Mutations in a minibinder against a Heimdallarchaeum OB domain-containing protein

The target is an OB domain-containing protein from Heimdallarchaeum.

Target sequence: MSISNFQKKVAYIEKQIDEISTMGNYCIVGEITKIEDNGFQLSDETGEIKVKVSEGSVYKELEEGNKVRIFGKIESELKIIKSDIIQKLHDLDLNLYRKMRIIEKSLFE

Starting minibinder sequence: QSKSERAMYNAALSIKNYGKKHGIPTEQSREVVKKIFTLFLSGKGKLVEKVNFPGFSKKDLSKIIKKFAEDLKSQ

Every structure and binding outcome here comes from computation rather than experiment.

1. S4→K in the binder's first helix and T38→F in its second give a variant predicted to bind more tightly than the starting design. T38 only grazes the target's R69, whereas the phenylalanine lies against R69, L89 and Y97. K4 likewise turns a marginal contact with target L96 into proper packing, and binder K34 gains a salt bridge to target E14. The larger side chains probably fill space left open before, though their contributions cannot be separated. Both mutations are carried forward.

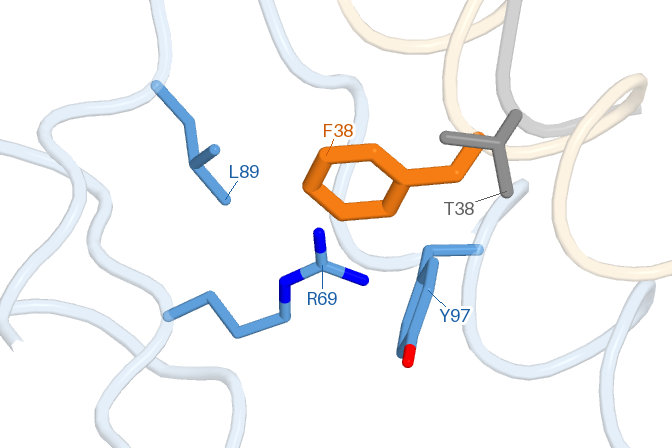
T38→F beside target R69, L89 and Y97, with the old side chain in gray, the new one in orange and target residues in blue. Dashes in these pictures mark polar contacts in a single prediction; the text goes by what most predictions agree on, which may be fewer bonds.

2. T26→R, in the second helix, leaves predicted binding about the same. The arginine rests on target F108 as the threonine does and adds a hydrogen bond to its backbone, while binder L41 loses contact with target Y97. The added bond brings no evident net benefit, and T26 stays.

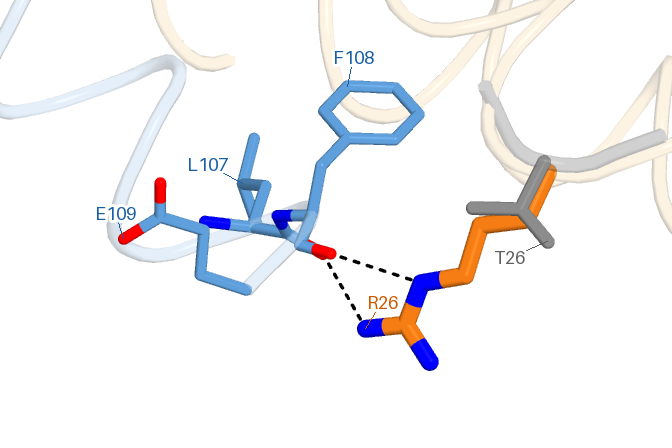
T26→R with target L107, F108 and E109.

3. With L41→V, farther along the second helix, the variant is predicted to bind about as tightly as the best design so far. Valine keeps the leucine's contacts with target L96, Y97 and M100, and its backbone forms a hydrogen bond with that of target D93. This hydrophobic patch appears to accept a smaller aliphatic side chain without rewarding it. L41 is retained.

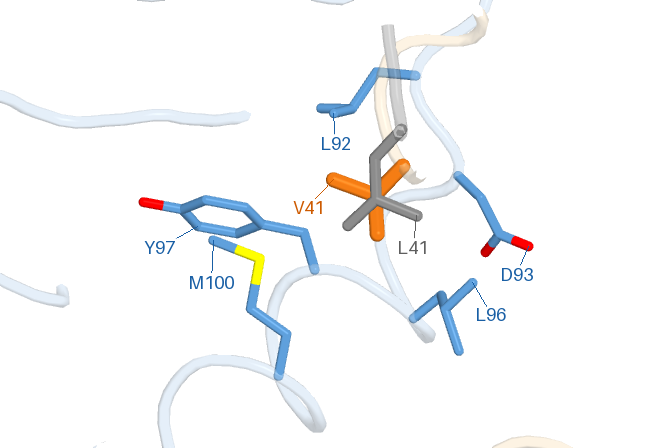
L41→V among target L92, D93, L96, Y97 and M100.

4. The second-helix mutations R30→H, V33→A and F37→L are together predicted to tighten binding. Histidine gives up the arginine's salt bridges to target E104 and E109, but touches both residues and hydrogen-bonds to E104. A33 and L37 preserve the contacts with target F108 and M100, respectively. Elsewhere, binder L13 reaches target L107, while binder T26 and L41 lose target F108 and Y97. Smaller side chains may let the helices settle better, but no single mutation can be credited. This becomes the best design so far.

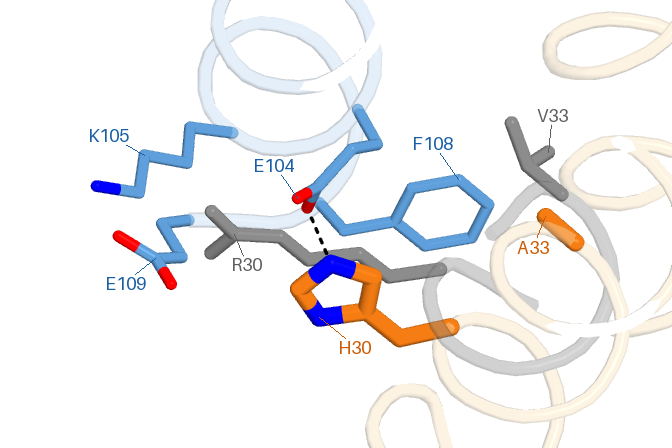
R30→H and V33→A near target E104, K105, F108 and E109.

5. F38→Y yields a variant predicted to bind more weakly. The ring leaves target R69 and L89, keeps Y97, and now meets M100 and E14. It hydrogen-bonds to E14, which loses its salt bridge with binder K34. A likely reading is that the added hydroxyl needs a polar partner and fits poorly where the plain ring sits. F38 stays.

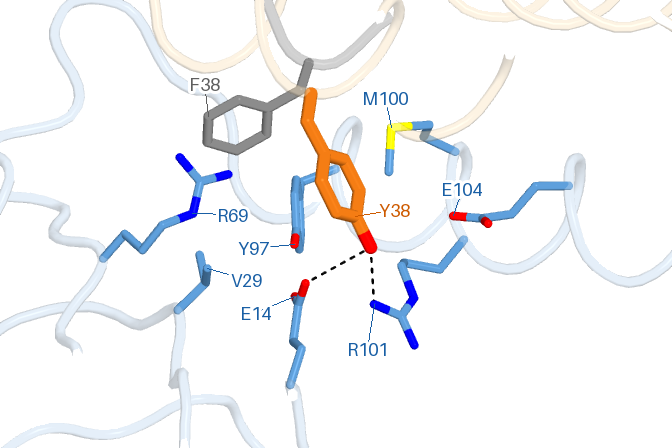
F38→Y with surrounding target residues, including E14, R69, Y97 and M100.

6. When L41→Q is introduced, the binder is predicted to bind far more weakly. Leucine lies against target L96 and M100, but the variant cannot be placed reliably, so its contacts are unknown. A polar amide is presumably costly to bury against these nonpolar side chains. The mutation is dropped.

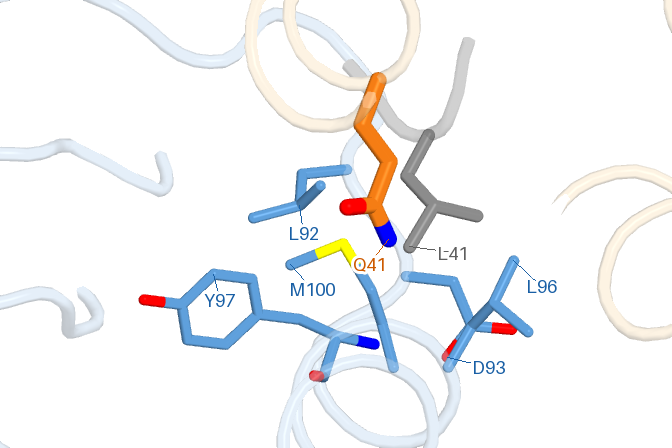
L41→Q near target L92, D93, L96, Y97 and M100.

7. L41→K makes predicted binding much weaker than that of the best design so far. No dependable model of the complex emerges. Lysine has a long hydrocarbon stem, but it ends in a charge that target L96 and M100 cannot compensate. Taken with the valine and glutamine results, this suggests that nonpolar character matters more here than exact size. L41 remains.

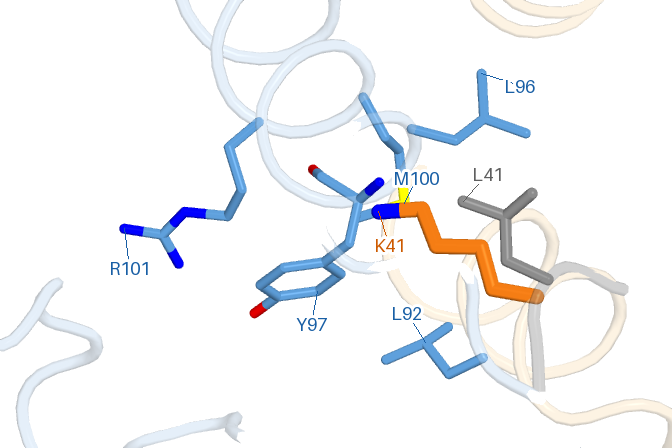
L41→K, laid onto the earlier design's pose, with target L92, L96, Y97, M100 and R101.

8. A variant combining H30→E, A33→V and K34→Q in the second helix is predicted to bind more weakly. E30 replaces the histidine's hydrogen bond to target E104 with a close approach of like charges. Q34 hydrogen-bonds to E104 but lacks the lysine's salt bridge to target E14. V33 still touches target F108, and binder T26 regains that contact. Repulsion and the lost salt bridge are both plausible causes, and none of the mutations is kept.

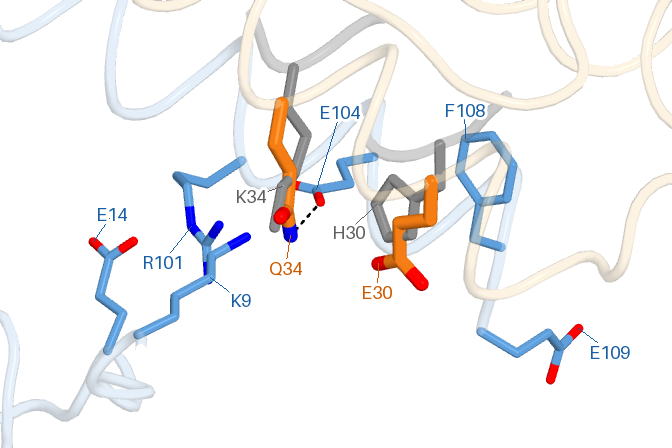
H30→E and K34→Q facing target residues that include E14, E104 and F108.

9. With K34→H alone, the design is predicted to bind more tightly. Lysine forms a salt bridge with target E14 and leans on target E104, whereas histidine hydrogen-bonds to both and keeps the packing. Binder T26 returns to target F108, and binder M8 loses target L96. The imidazole ring, with a nitrogen on either side, seems well shaped to link these glutamates. This variant is now the best design so far.

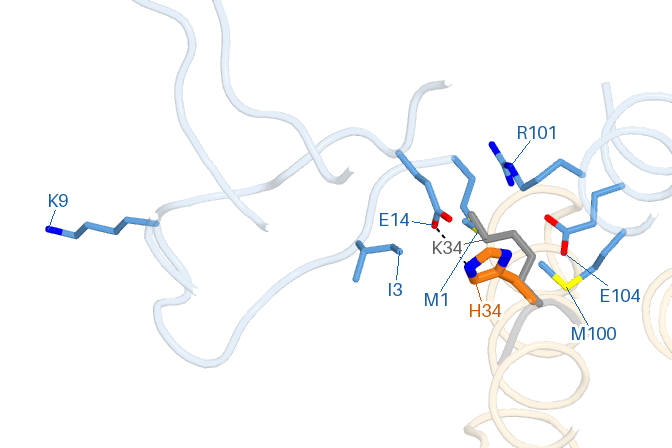
K34→H with nearby target residues, including E14, M100, R101 and E104.

10. Pairing T26→R with N52→D produces no appreciable change in predicted binding. Position 26 contacts target F108 as either threonine or arginine. Position 52, in a binder loop, makes no lasting contact with the target before or after. Neither mutation is adopted.

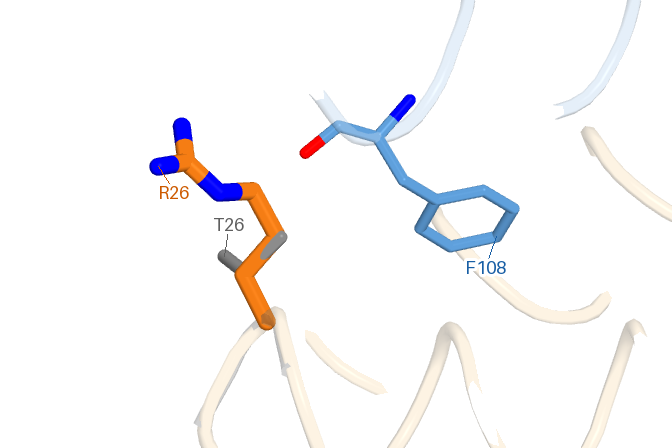
T26→R beside target F108.

11. M8→W and K16→W in the first helix, combined with H30→R, give a variant predicted to bind far more weakly. W8 keeps target M100 and I103, adding contact with E104 and a hydrogen bond to the M100 backbone. W16 keeps target F108 but loses the lysine's hydrogen bond to the L107 backbone. R30 forms a salt bridge with target E104, yet sits near the like charge of target R101. Although some packing is gained elsewhere, binder E5 loses its salt bridge to target K99. The bulky rings and added charge may disturb polar pairings that extra packing cannot replace. The variant is discarded.

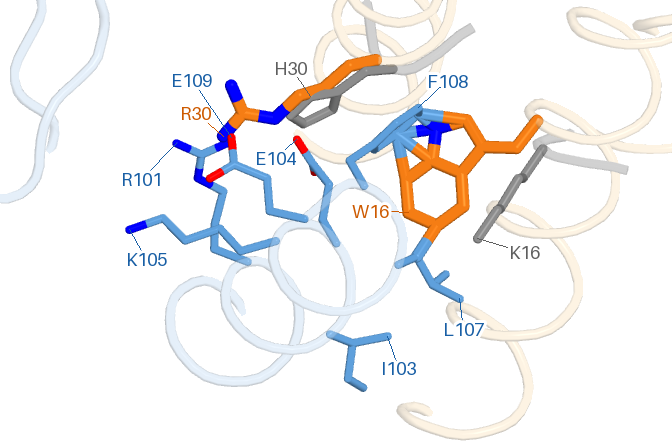
H30→R and K16→W with target residues including R101, E104, L107 and F108.

12. Predicted binding falls sharply with M8→R, E27→R and E31→A. In the best design so far, M8 lies against target M100 and I103, while E27 and E31 in the binder's second helix have no persistent partners. The variant's placement is too uncertain to show new contacts. A charge at the nonpolar M8 site is one possible cause, as is the overall shift toward positive charge. None of these mutations goes forward.

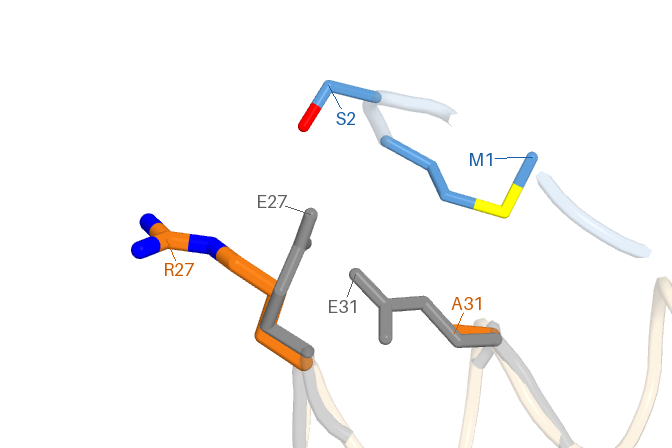
E27→R and E31→A, superimposed on the earlier design's pose, near target M1 and S2.

13. The variant carrying K4→N, E5→D and F38→Y is predicted to bind much more weakly. In the first helix, N4 scarcely reaches target L96, and D5 loses the salt bridge to target K99 despite keeping its negative charge, which suggests that length matters. Y38 keeps target Y97 but exchanges V29, R69 and L89 for L92. Binder H34 also loses its hydrogen bond to target E14. These losses may add up, and the best design so far stands.

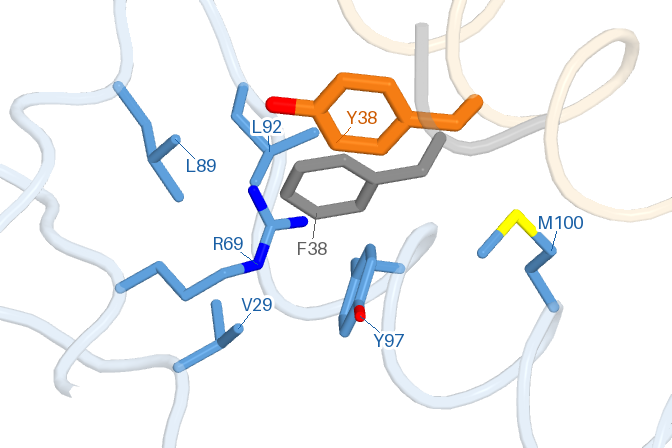
F38→Y among target V29, R69, L89, L92, Y97 and M100.

14. E5→R, E27→F and H30→T together greatly weaken predicted binding, and the variant finds no well-defined position on the target. Judging from the old contacts, R5 would face target K99 with a like charge, and T30 may be too short to keep the histidine's hydrogen bond to target E104. E27 has no steady contact to lose. The mutations are set aside.

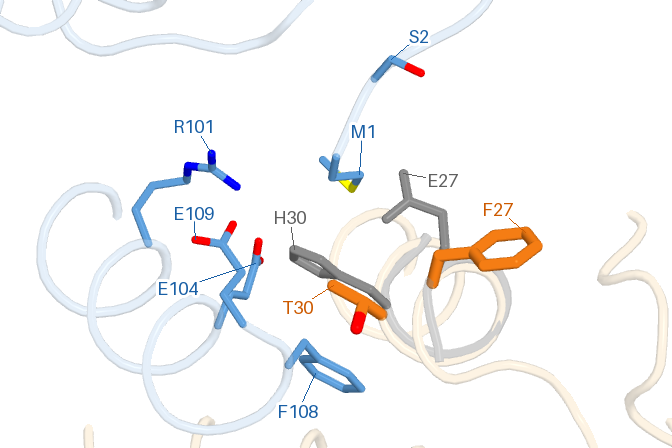
H30→T and E27→F, laid onto the earlier design's pose, with target residues including M1, E104 and F108.

15. With H30→Y, E31→Y and F38→Y, the binder is predicted to bind far more weakly. Y30 still touches target E104 and F108 and reaches M1, but hydrogen-bonds to target R101 instead of E104. Position 31 remains without a steady partner. As in variant 13, Y38 leaves target V29, R69 and L89 for L92, and binder H34 loses its bond to target E14. The recurrence suggests that Y38 contributes, though its share is unknown. No tyrosine mutation is kept.

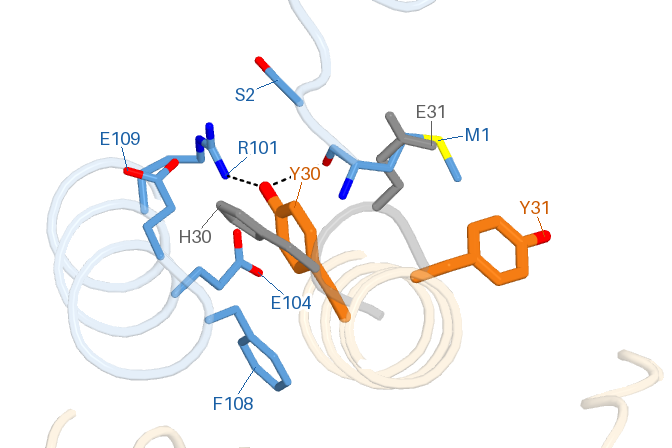
H30→Y and E31→Y near target residues including M1, R101, E104 and F108.

16. Combining E5→K with L41→Q gives much weaker predicted binding and no trustworthy arrangement of the complex. The first mutation reverses the charge that pairs with target K99, and the second removes the leucine from target L96 and M100. Because L41→Q causes a large predicted loss by itself, this variant says little about E5→K. Both are dropped.

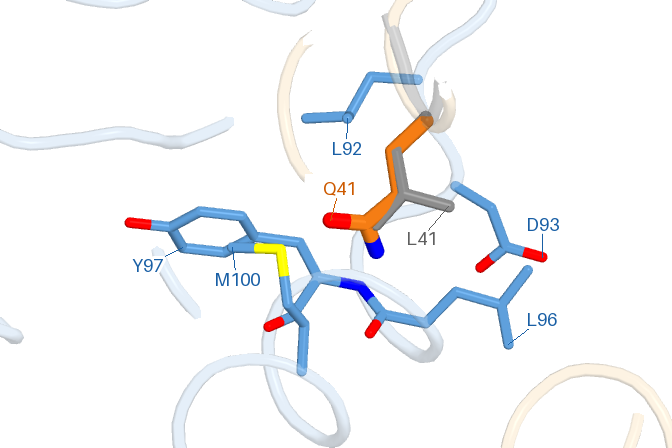
L41→Q, overlaid on the earlier design's pose, with target L92, D93, L96, Y97 and M100.

17. K4→Q, K16→P and L41→H produce a variant predicted to bind far more weakly. Its contacts cannot be assigned with confidence. The mutations replace K4 on target L96, K16 on target L107 and F108, and L41 on target L96 and M100. Proline may also distort the first helix, and histidine again makes position 41 polar. The best design so far is unchanged.

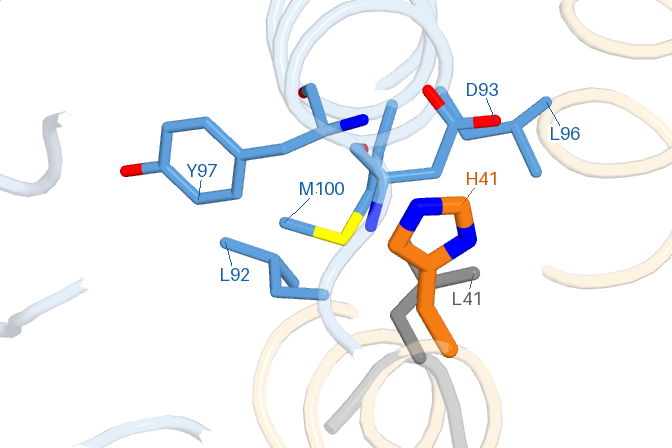
L41→H, placed on the earlier design's pose, beside target L92, D93, L96, Y97 and M100.

18. A12→V in the first helix and A33→S in the second leave predicted binding essentially level. Valine sits against target I103, L107 and F108, which alanine only brushes. S33 keeps the contact with target F108, and binder S29 joins it. The contacts do not explain why the added packing brings no gain. Neither mutation is carried forward.

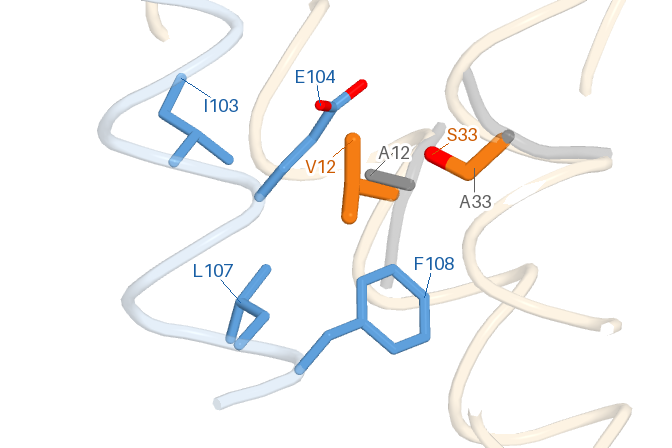
A12→V and A33→S with target I103, E104, L107 and F108.

The best design overall is variant 9, which carries S4→K, R30→H, V33→A, K34→H, F37→L and T38→F. It is predicted to bind far more tightly than the starting design, and its interface is modelled with confidence.

Final sequence: QSKKERAMYNAALSIKNYGKKHGIPTEQSHEVAHKILFLFLSGKGKLVEKVNFPGFSKKDLSKIIKKFAEDLKSQ

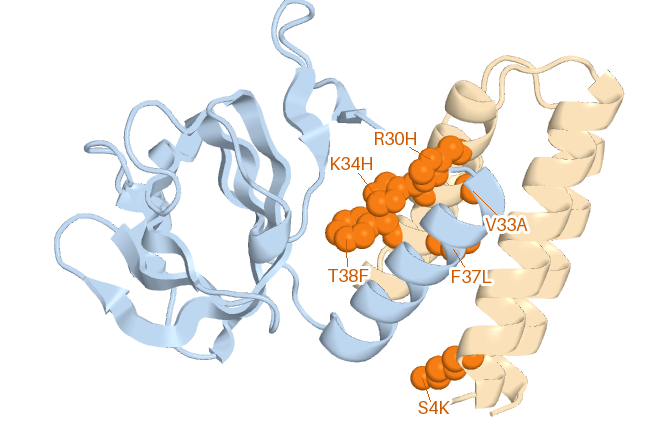
The whole final complex, with the target in pale blue, the binder in pale orange and the side chains that differ from the start as orange spheres.

The predictions favor a binder whose helices cover the nonpolar stripe formed by target L96, M100, I103, L107 and F108. Binder K4, M8, Y9, L13 and K16 meet it from the first helix, and T26, A33, L37 and L41 from the second. Position 41 calls for an aliphatic side chain, either leucine or valine. Position 38 does best with phenylalanine, which reaches the neighboring patch of target V29, R69, L89 and Y97.

Beside this stripe, the predictions favor well-placed polar groups. The clearest case is histidine at binder position 34, linking target E14 and E104. Binder H30 bonded to target E104, binder E5 paired with target K99, and binder K16 bonded to the target L107 backbone also appear worth keeping, although that evidence comes only from combined mutations.

The predictions argue most directly against a polar or charged residue at position 41 and tyrosine at 38. Less certainly, they disfavor an acid at 30, a shortened or positive side chain at 5, tryptophan or arginine at 8, and tryptophan or proline at 16. Extra contacts, such as those made from positions 12 and 26, do not necessarily tighten predicted binding.